# Side-chain changes in a minibinder against very short patch repair endonuclease

The target is very short patch repair endonuclease from Cellvibrionales.

Target sequence: MTDIVDKSTRSQMMSRIRGRDTKIEVRVRKALWHKGFRYRIPSQRNYLGLPGIPDLVFPKHRAVILLNGCFFHGHDCHLFRLPGQNRETWSKKIRDNRERDVRFGRIRRQKGWKTLTIWECALRGKSKLPFDYVIRVTTDWLLLDTMDASIEGAQK

Starting binder sequence: MYELPIFVKDGPLAFKVTSEKKKDKKVEEVKAWAKEKGLALGDDKGKVDIKDLPETMKEIEKILK

The predicted pose of the binder on its target:
């Protein structure tokens, strides 16, 4: 059963990705909470009519912050590498995720929500930015009205 | 989707303003505004001072609305 091996490999990769994303998410949300910004962490789809399950929701600011892994979301940076095995399956999954990201962003904007995407490469690896700097820009953005934006790692 | 990079002085921070809308005159208006202010958004020659970033972001927001 060749699909069993593929499923096991995919599950292991997803587990490692989830571990990294959880650690990054905790660091970001602790910093924002310390600075006085209050958020919700939805556990179900359609929280406040928002598509999917956003990482952080700030109802007071009508804002969503997405903490995107560069691999899973296909970000054009040094952290994005297709695996040697199952390249077509991963390529399709990443393409589907990118299309969903665009569609969900459209829905959020239509409903009057602004979105900030913080890419993994901004928070870890050789391209990471100073953490306090990322938080400073994020809090400045939270105080704006309706602008969508993203923060990514440094290009060297 | 439009991405307009904003480079900040004394740091490697790349902040991108993004929009779902197709490329249009609004992005060119932002660039024209930046050039008039002595900023070259979209490359690293016209870096924004971090203390001016909130005001810069607010002005960009006004144009993009």
């Amino acid at each position: 059963m060749t699909d069993i091996v593929d499923k096991s490999t995919r599950s292991q990769m997803m587990s490692r990705i989830r571990g990294r994303d959880t650690k990054i998410e905790v660091r970001v949300r602790k910093a924002l909470w310390h600075k006085g910004f209050r958020y919700r962490i939805p556990s179900q789809r359609n929280y406040l009519g928002l598509p999917g399950i956003p990482d952080l929701v700030f109802p007071k600011h009508r804002a969503v912050i997405l903490l995107n892994g560069c691999f899973f979301h296909g970000h054009d940076c040094h952290l994005f590498r297709l695996p040697g095995q199952n390249r077509e399956t991963w390529s399709k999954k990443i393409r589907d995720n990118r299309e969903r990201d665009v569609r969900f962003g459209r829905i959020r904007r239509q409903k009057g929500w602004k979105t900030l995407t913080i890419w993994e490469c901004a928070l870890r690896g050789k391209s990471k930015l100073p953490f306090d700097y990322v938080i400073r820009v994020t809090t400045d953005w939270l105080l704006l009205d309706t602008m969508d934006a993203s923060i990514e790692g440094a290009q060297k | 989707m439009y991405e307009l990079p904003i480079f900040v002085k004394d740091g490697p921070l790349a902040f991108k303003v993004t929009s779902e809308k197709k490329k249009d005159k609004k992005v060119e208006e932002v660039k024209a505004w930046a050039k008039e202010k002595g900023l070259a958004l979209g490359d690293d020659k016209g870096k924004v001072d971090i203390k001016d970033l909130p005001e810069t972001m607010k002005e960009i927001e006004k144009i993009l609305k």

All structures and outcomes described here are predicted rather than measured, and real binding may differ.

1. The starting binder is the first template, and it stays so until a mutant improves on it. L13M+F15M+K16F alters its second strand, where Leu13 touches target Tyr133 and Phe15 lies against target Val137, Ala149 and Ile151. Binder Lys16 pairs its backbone with target Ser150 and forms a salt bridge with target Glu152. With these changes, the binder is predicted to hold the target less firmly. The mutant cannot be placed reliably, so its contacts are unknown. Losing the aromatic ring or the charge pair may contribute.

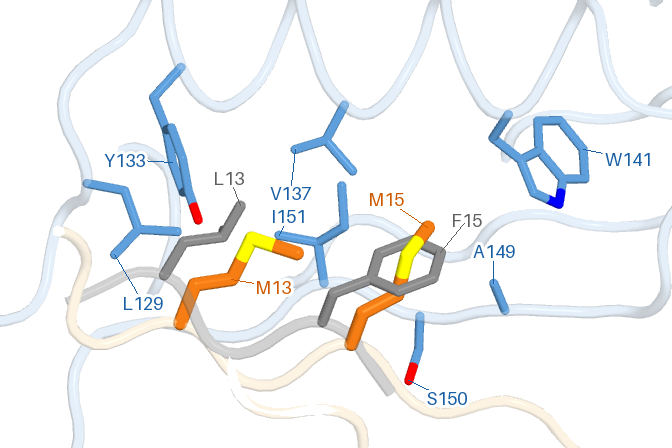
F15M and L13M near target Tyr133, Val137 and Ile151, with old side chains in gray, new ones in orange and target residues in blue. In every panel, a dashed line is a polar contact in that particular model; the text counts only contacts that most of the models share.

2. L13N+E20Y+E61S replaces the leucine beside target Tyr133 and two glutamates. Binder Glu20, in a loop, forms a salt bridge with target Arg106, while Glu61, in the second helix, hydrogen-bonds to target Asp145 and Thr146. Due to these changes, the modelled interaction is undermined. No dependable arrangement of the complex emerges. Each substitution could disturb a different contact, and their effects cannot be separated.

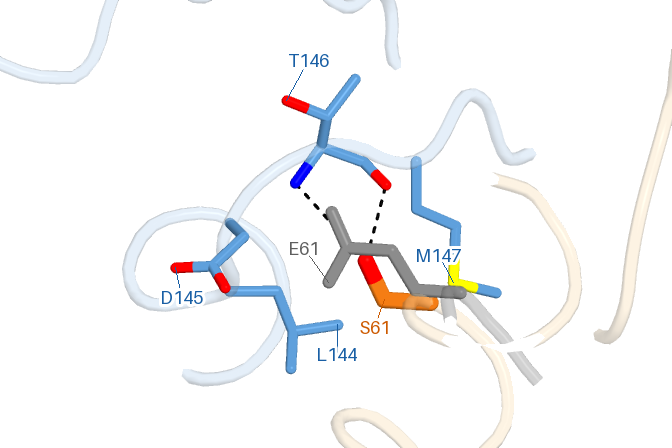
E61S beside the target loop from Leu144 to Met147.

3. M57L changes a methionine in the binder's second helix that rests against target Trp141, Leu144 and Met147. The expected outcome of M57L is a less stable complex. The mutant's position on the target is uncertain. Both side chains are hydrophobic, so shape is a likely cause: the shorter, branched leucine may fit less well than the flexible methionine.

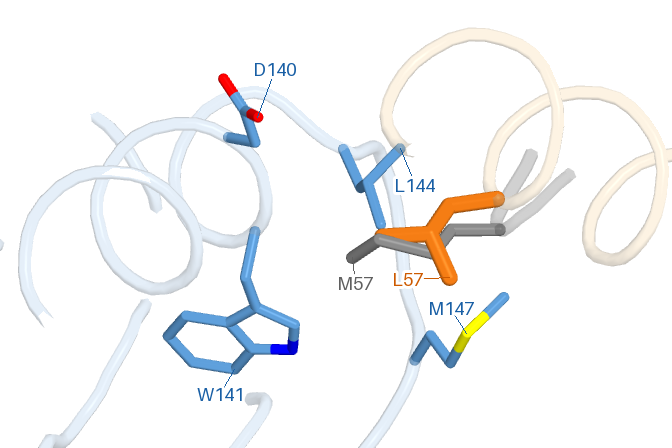
M57L with target Asp140, Trp141, Leu144 and Met147.

4. V8D puts an acid in the binder's first strand, where Val8 touches target Tyr133. Predicted binding to the target, given V8D, drops. The new contacts cannot be established, but aspartate is costly to remove from water and probably makes a poor substitute for valine against an aromatic ring.

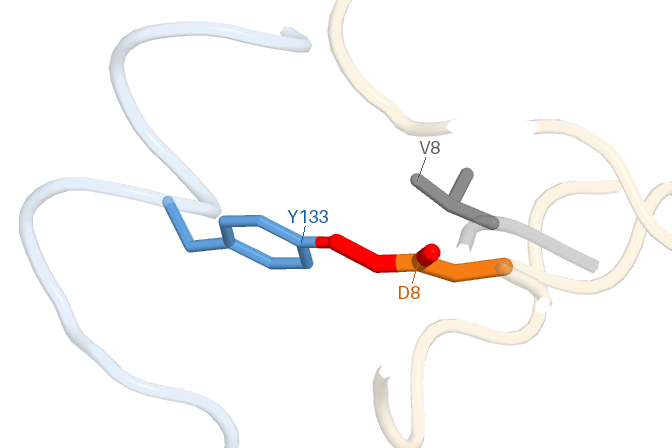
V8D beside target Tyr133.

5. L13Q+F15L+L53Y changes three hydrophobic binder residues. Leu13 meets target Tyr133, Phe15 meets target Val137, Ala149 and Ile151, and Leu53 reaches the same valine from the second helix. For this mutant, the affinity prediction points down. No clear binding geometry is found. A polar glutamine, a smaller leucine and a bulkier tyrosine could each upset the packing on this patch.

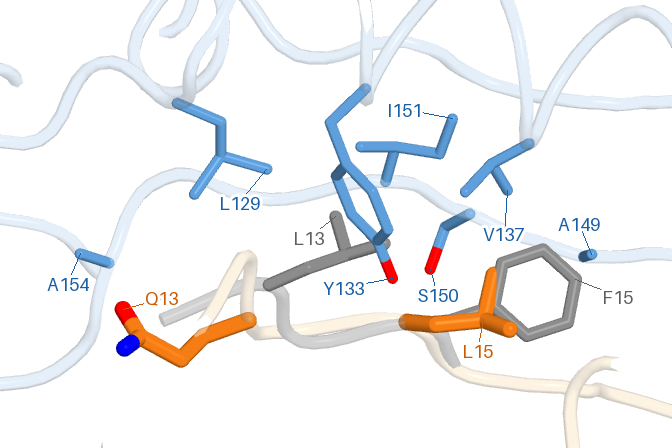
F15L and L13Q near target Tyr133, Val137, Ala149 and Ile151.

6. P12E+L13R+K51E introduces two charges and reverses a third. Binder Pro12, in a loop, touches target Leu129 and Ala154, Leu13 touches target Tyr133, and Lys51, in the second helix, only grazes target Arg136. Following these changes, the binder is expected to bind less tightly. Its placement is unresolved, though charges on a largely nonpolar surface are a plausible cause, as with V8D.

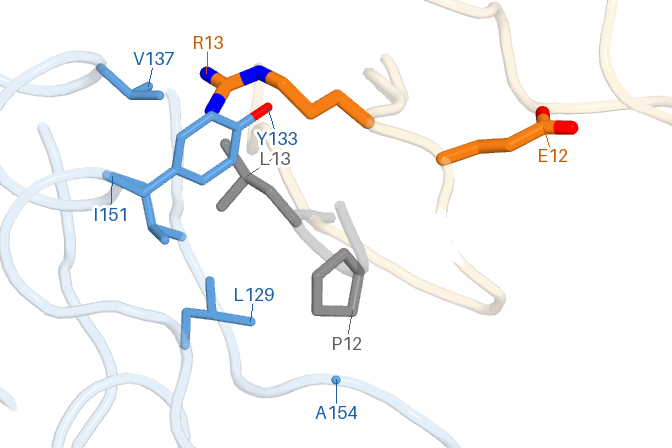
L13R and P12E, overlaid on the template's pose, with target Leu129, Tyr133 and Ala154.

7. P54L replaces a proline in the binder's second helix that lies against target Asp140. With P54L, the binder is predicted to hold the target more firmly. Leu54 keeps that contact and also reaches target Leu143. Nearby, binder Ile50 gains a backbone hydrogen bond to target Arg136 and loses its packing against target Tyr133. The added hydrophobic contact probably helps, and leucine may also suit the helix better than proline. This mutant becomes the template.

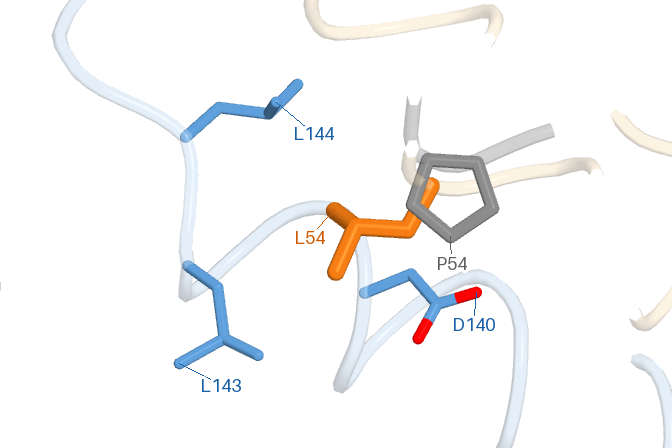
P54L with target Asp140, Leu143 and Leu144.

8. K16H replaces the binder's second-strand lysine, which pairs with the backbone of target Ser150 and offers its charge to target Glu152. Due to K16H, the computed interaction is severely undermined. The prediction gives no trustworthy view of the new contacts. Histidine is shorter and mostly uncharged, so loss of the salt bridge is a reasonable inference, consistent with the earlier mutant containing K16F.

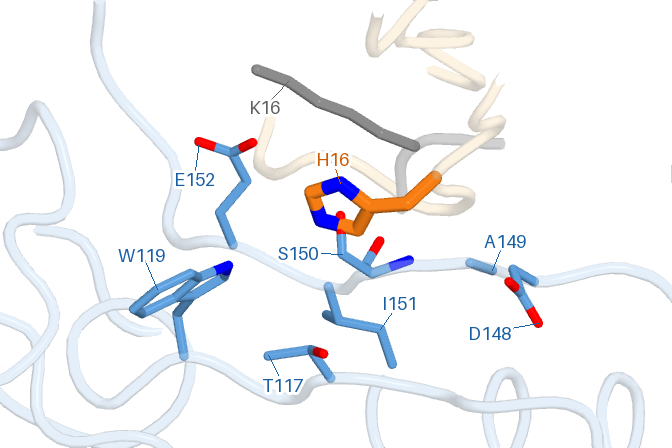
K16H, overlaid on the template's pose, near target Ser150 and Glu152.

9. K51Q+L53V+E61H alters the binder's second helix. Lys51 brushes target Arg136, Leu53 touches target Val137, and Glu61 hydrogen-bonds to the backbone of target Asp145, Thr146 and Met147. The predicted outcome is a much less stable complex. The binder has no well-defined position. Histidine may fail to reproduce the glutamate's hydrogen bonds, and valine may be too short, but neither change is tested alone.

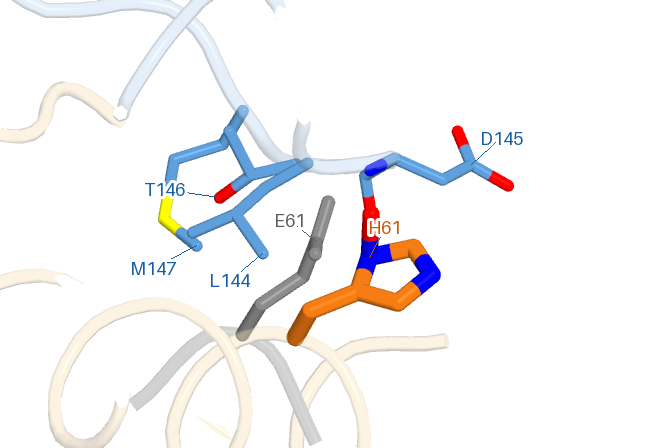
E61H beside target Leu144, Asp145, Thr146 and Met147.

10. M57F enlarges binder Met57, which in the present template touches target Asp140 and Leu144. Modelled binding, given M57F, drops. Phe57 keeps both contacts and adds target Val137 and Met147, but binder Glu61 loses its packing and hydrogen bond with that methionine. The rigid ring seems to gain contacts at a neighbour's expense. Together with M57L, this suggests that the site suits a flexible, unbranched side chain.

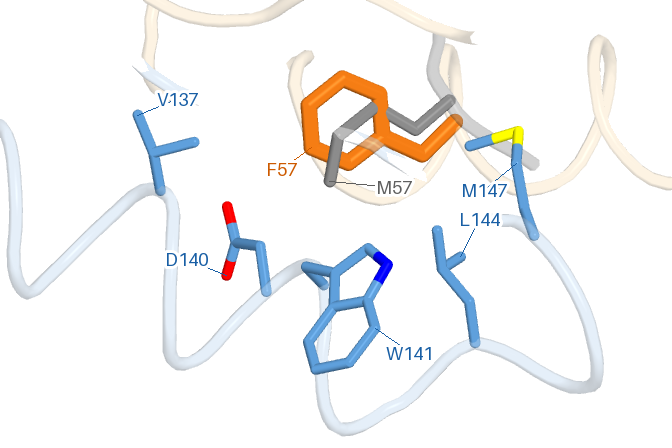
M57F among target Val137, Asp140, Leu144 and Met147.

11. P5K+A34F+I50P spans three parts of the binder. Pro5 in the first strand and Ala34 in the first helix have no lasting contact with the target, while Ile50 in the second helix rests on target Arg136 and hydrogen-bonds to it through the backbone. For this mutant, the affinity prediction points sharply up. Lys5 forms a salt bridge with target Glu152, Pro50 keeps only the hydrogen bond, and Phe34 makes no consistent contact. The binder also shifts. In its first strand, Glu3 now meets target Ala149 and Ser150, and Leu4 meets target Met147. In its second, Phe15 leaves target Val137 and Ala149, and Lys16 loses its pairing with target Ser150. Removing a proline may let the first strand take over at the target's edge, although no change can be credited alone. All three pass into the template.

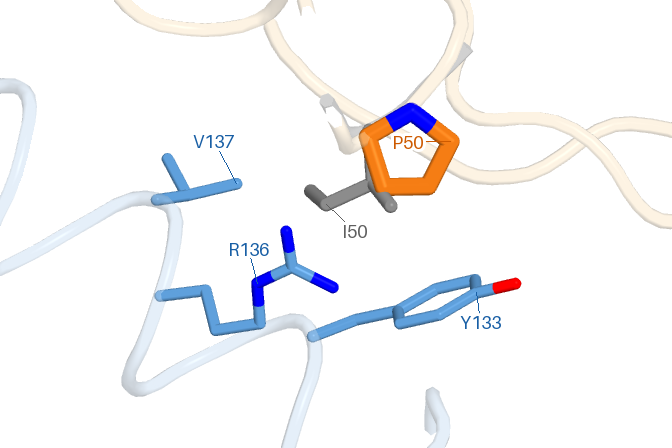
I50P with target Tyr133, Arg136 and Val137.

12. K65V replaces the binder's terminal lysine, which lies against target Asp145 in a salt bridge. Following K65V, the binder is expected to bind about as tightly as the template. Val65 makes only a glancing contact with target Thr146. A charge pair at a chain end, probably mobile and exposed, appears to add little. The template keeps Lys65.

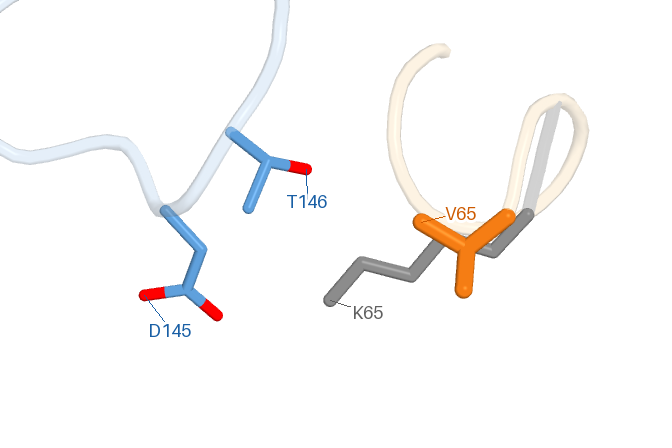
K65V near target Asp145 and Thr146.

13. E3L changes binder Glu3, which touches target Ala149 and hydrogen-bonds to target Ser150 from the first strand. With E3L, the binder is predicted to hold the target more firmly. Leu3 gives up the hydrogen bond and lies against target Asp148 and Ala149. It may benefit both from nonpolar packing and from removing a negative charge near the aspartate. The template now includes E3L.

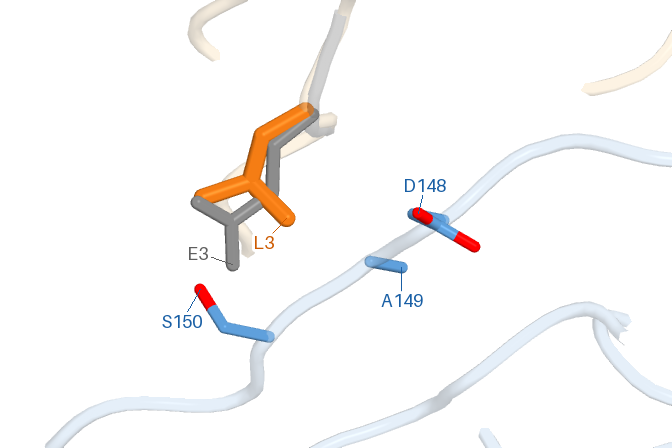
E3L against target Asp148, Ala149 and Ser150.

14. L3E+G46A+T56I restores glutamate where binder Leu3 touches target Asp148 and Ala149. It also changes binder Gly46 in the third strand and Thr56 in the second helix, neither in regular contact with the target. Under these changes, the computed interaction is essentially undisturbed. Glu3 regains its hydrogen bond to target Ser150, binder Ile60 gains contact with target Met147, and binder Met1 loses contact with target Arg109. Since reversing E3L alone should be unfavorable, the other changes may compensate. The template is retained.

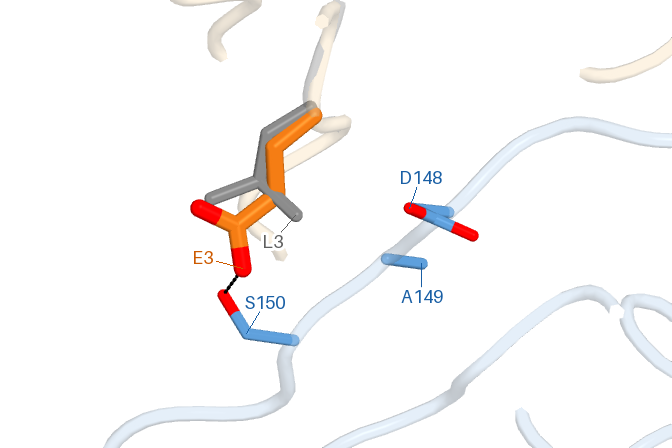
L3E with target Asp148, Ala149 and Ser150.

15. G46A alone adds a methyl group to that third-strand glycine, which has no steady partner on the target. The expected outcome is a complex of about the same stability. Ala46 likewise finds no partner, and binder Met57 loses contact with target Trp141 at no evident cost. This hints that any compensation in the preceding mutant involves T56I. G46A is not carried forward.

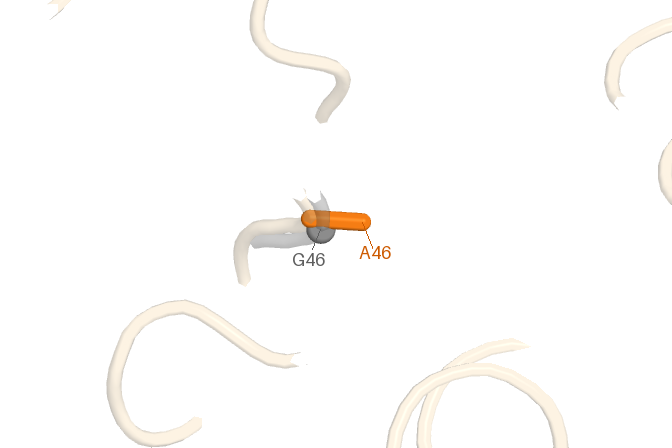
G46A, with no target residue near enough to be drawn.

16. F15L+K45E+P50V changes binder Phe15, which no longer contacts the target consistently, the loop residue Lys45, which skims target Gln155, and Pro50, which now touches target Tyr133 and hydrogen-bonds through its backbone to target Arg136. Predicted binding, given these changes, rises. Val50 keeps the hydrogen bond and packs against the arginine instead of the tyrosine, while Leu15 and Glu45 have no stable contacts. Elsewhere, binder Lys5 gains packing against target Glu152, but Lys9 loses a hydrogen bond to target Lys156, Met57 loses contact with target Trp141, and Glu61 approaches the like charge of target Asp145. These mixed contacts do not clearly explain the gain. All three changes are kept.

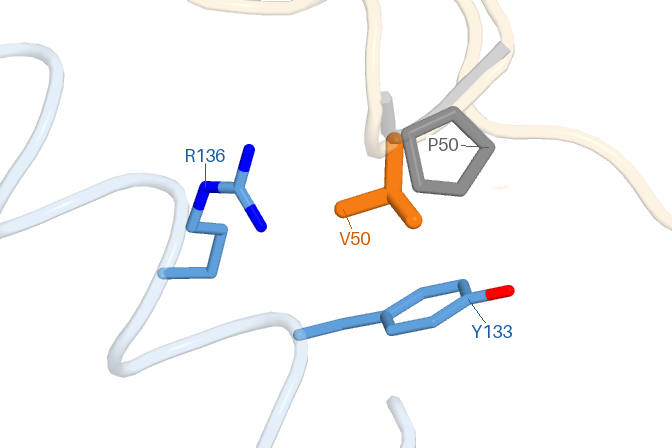
P50V with target Tyr133 and Arg136.

This last mutant is the best design overall. It carries E3L+P5K+F15L+A34F+K45E+I50V+P54L relative to the start, its interface is modelled with confidence, and it is predicted to bind far better than the starting binder.

Final binder sequence: MYLLKIFVKDGPLALKVTSEKKKDKKVEEVKAWFKEKGLALGDDEGKVDVKDLLETMKEIEKILK

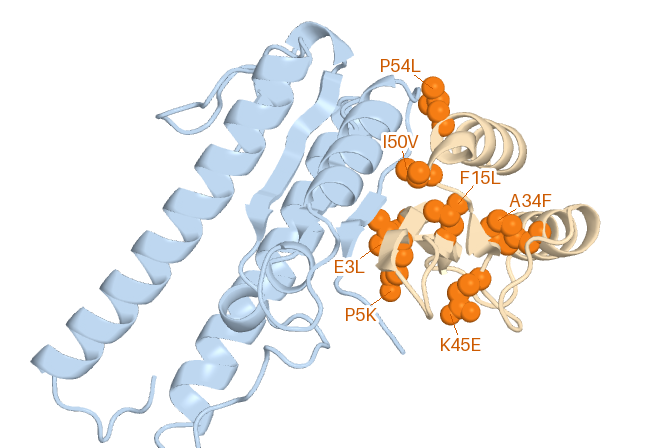
The final complex, with the target in pale blue, the binder in pale orange and side chains that differ from the start as orange spheres.

Against this target, the predictions favor a binder whose first strand pairs with the target's backbone from Asp148 to Gln155, here through binder Leu4, Ile6 and Val8. Along that strand, leucine is preferred to glutamate at position 3 when changed alone, and lysine in place of proline at position 5, facing target Glu152, accompanies the largest gain. Hydrophobic binder residues Ile6, Val8, Leu13 and Leu53 cover the patch around target Tyr133 and Val137.

In the binder's second helix, the predictions favor leucine at position 54 to reach target Leu143 and methionine at 57 beside target Leu144. Glutamate at 61 supplies hydrogen bonds to the backbone of the target's Asp145–Met147 loop and appears worth keeping, although it is only replaced in combination. Binder positions 46 and 65 tolerate the changes tried.

The predictions argue against aspartate at binder position 8, leucine or phenylalanine at 57 and, less certainly, polar or charged residues at 13. They also disfavor replacing binder Lys16 while the second strand pairs with the target, a preference that is untested once the binder shifts.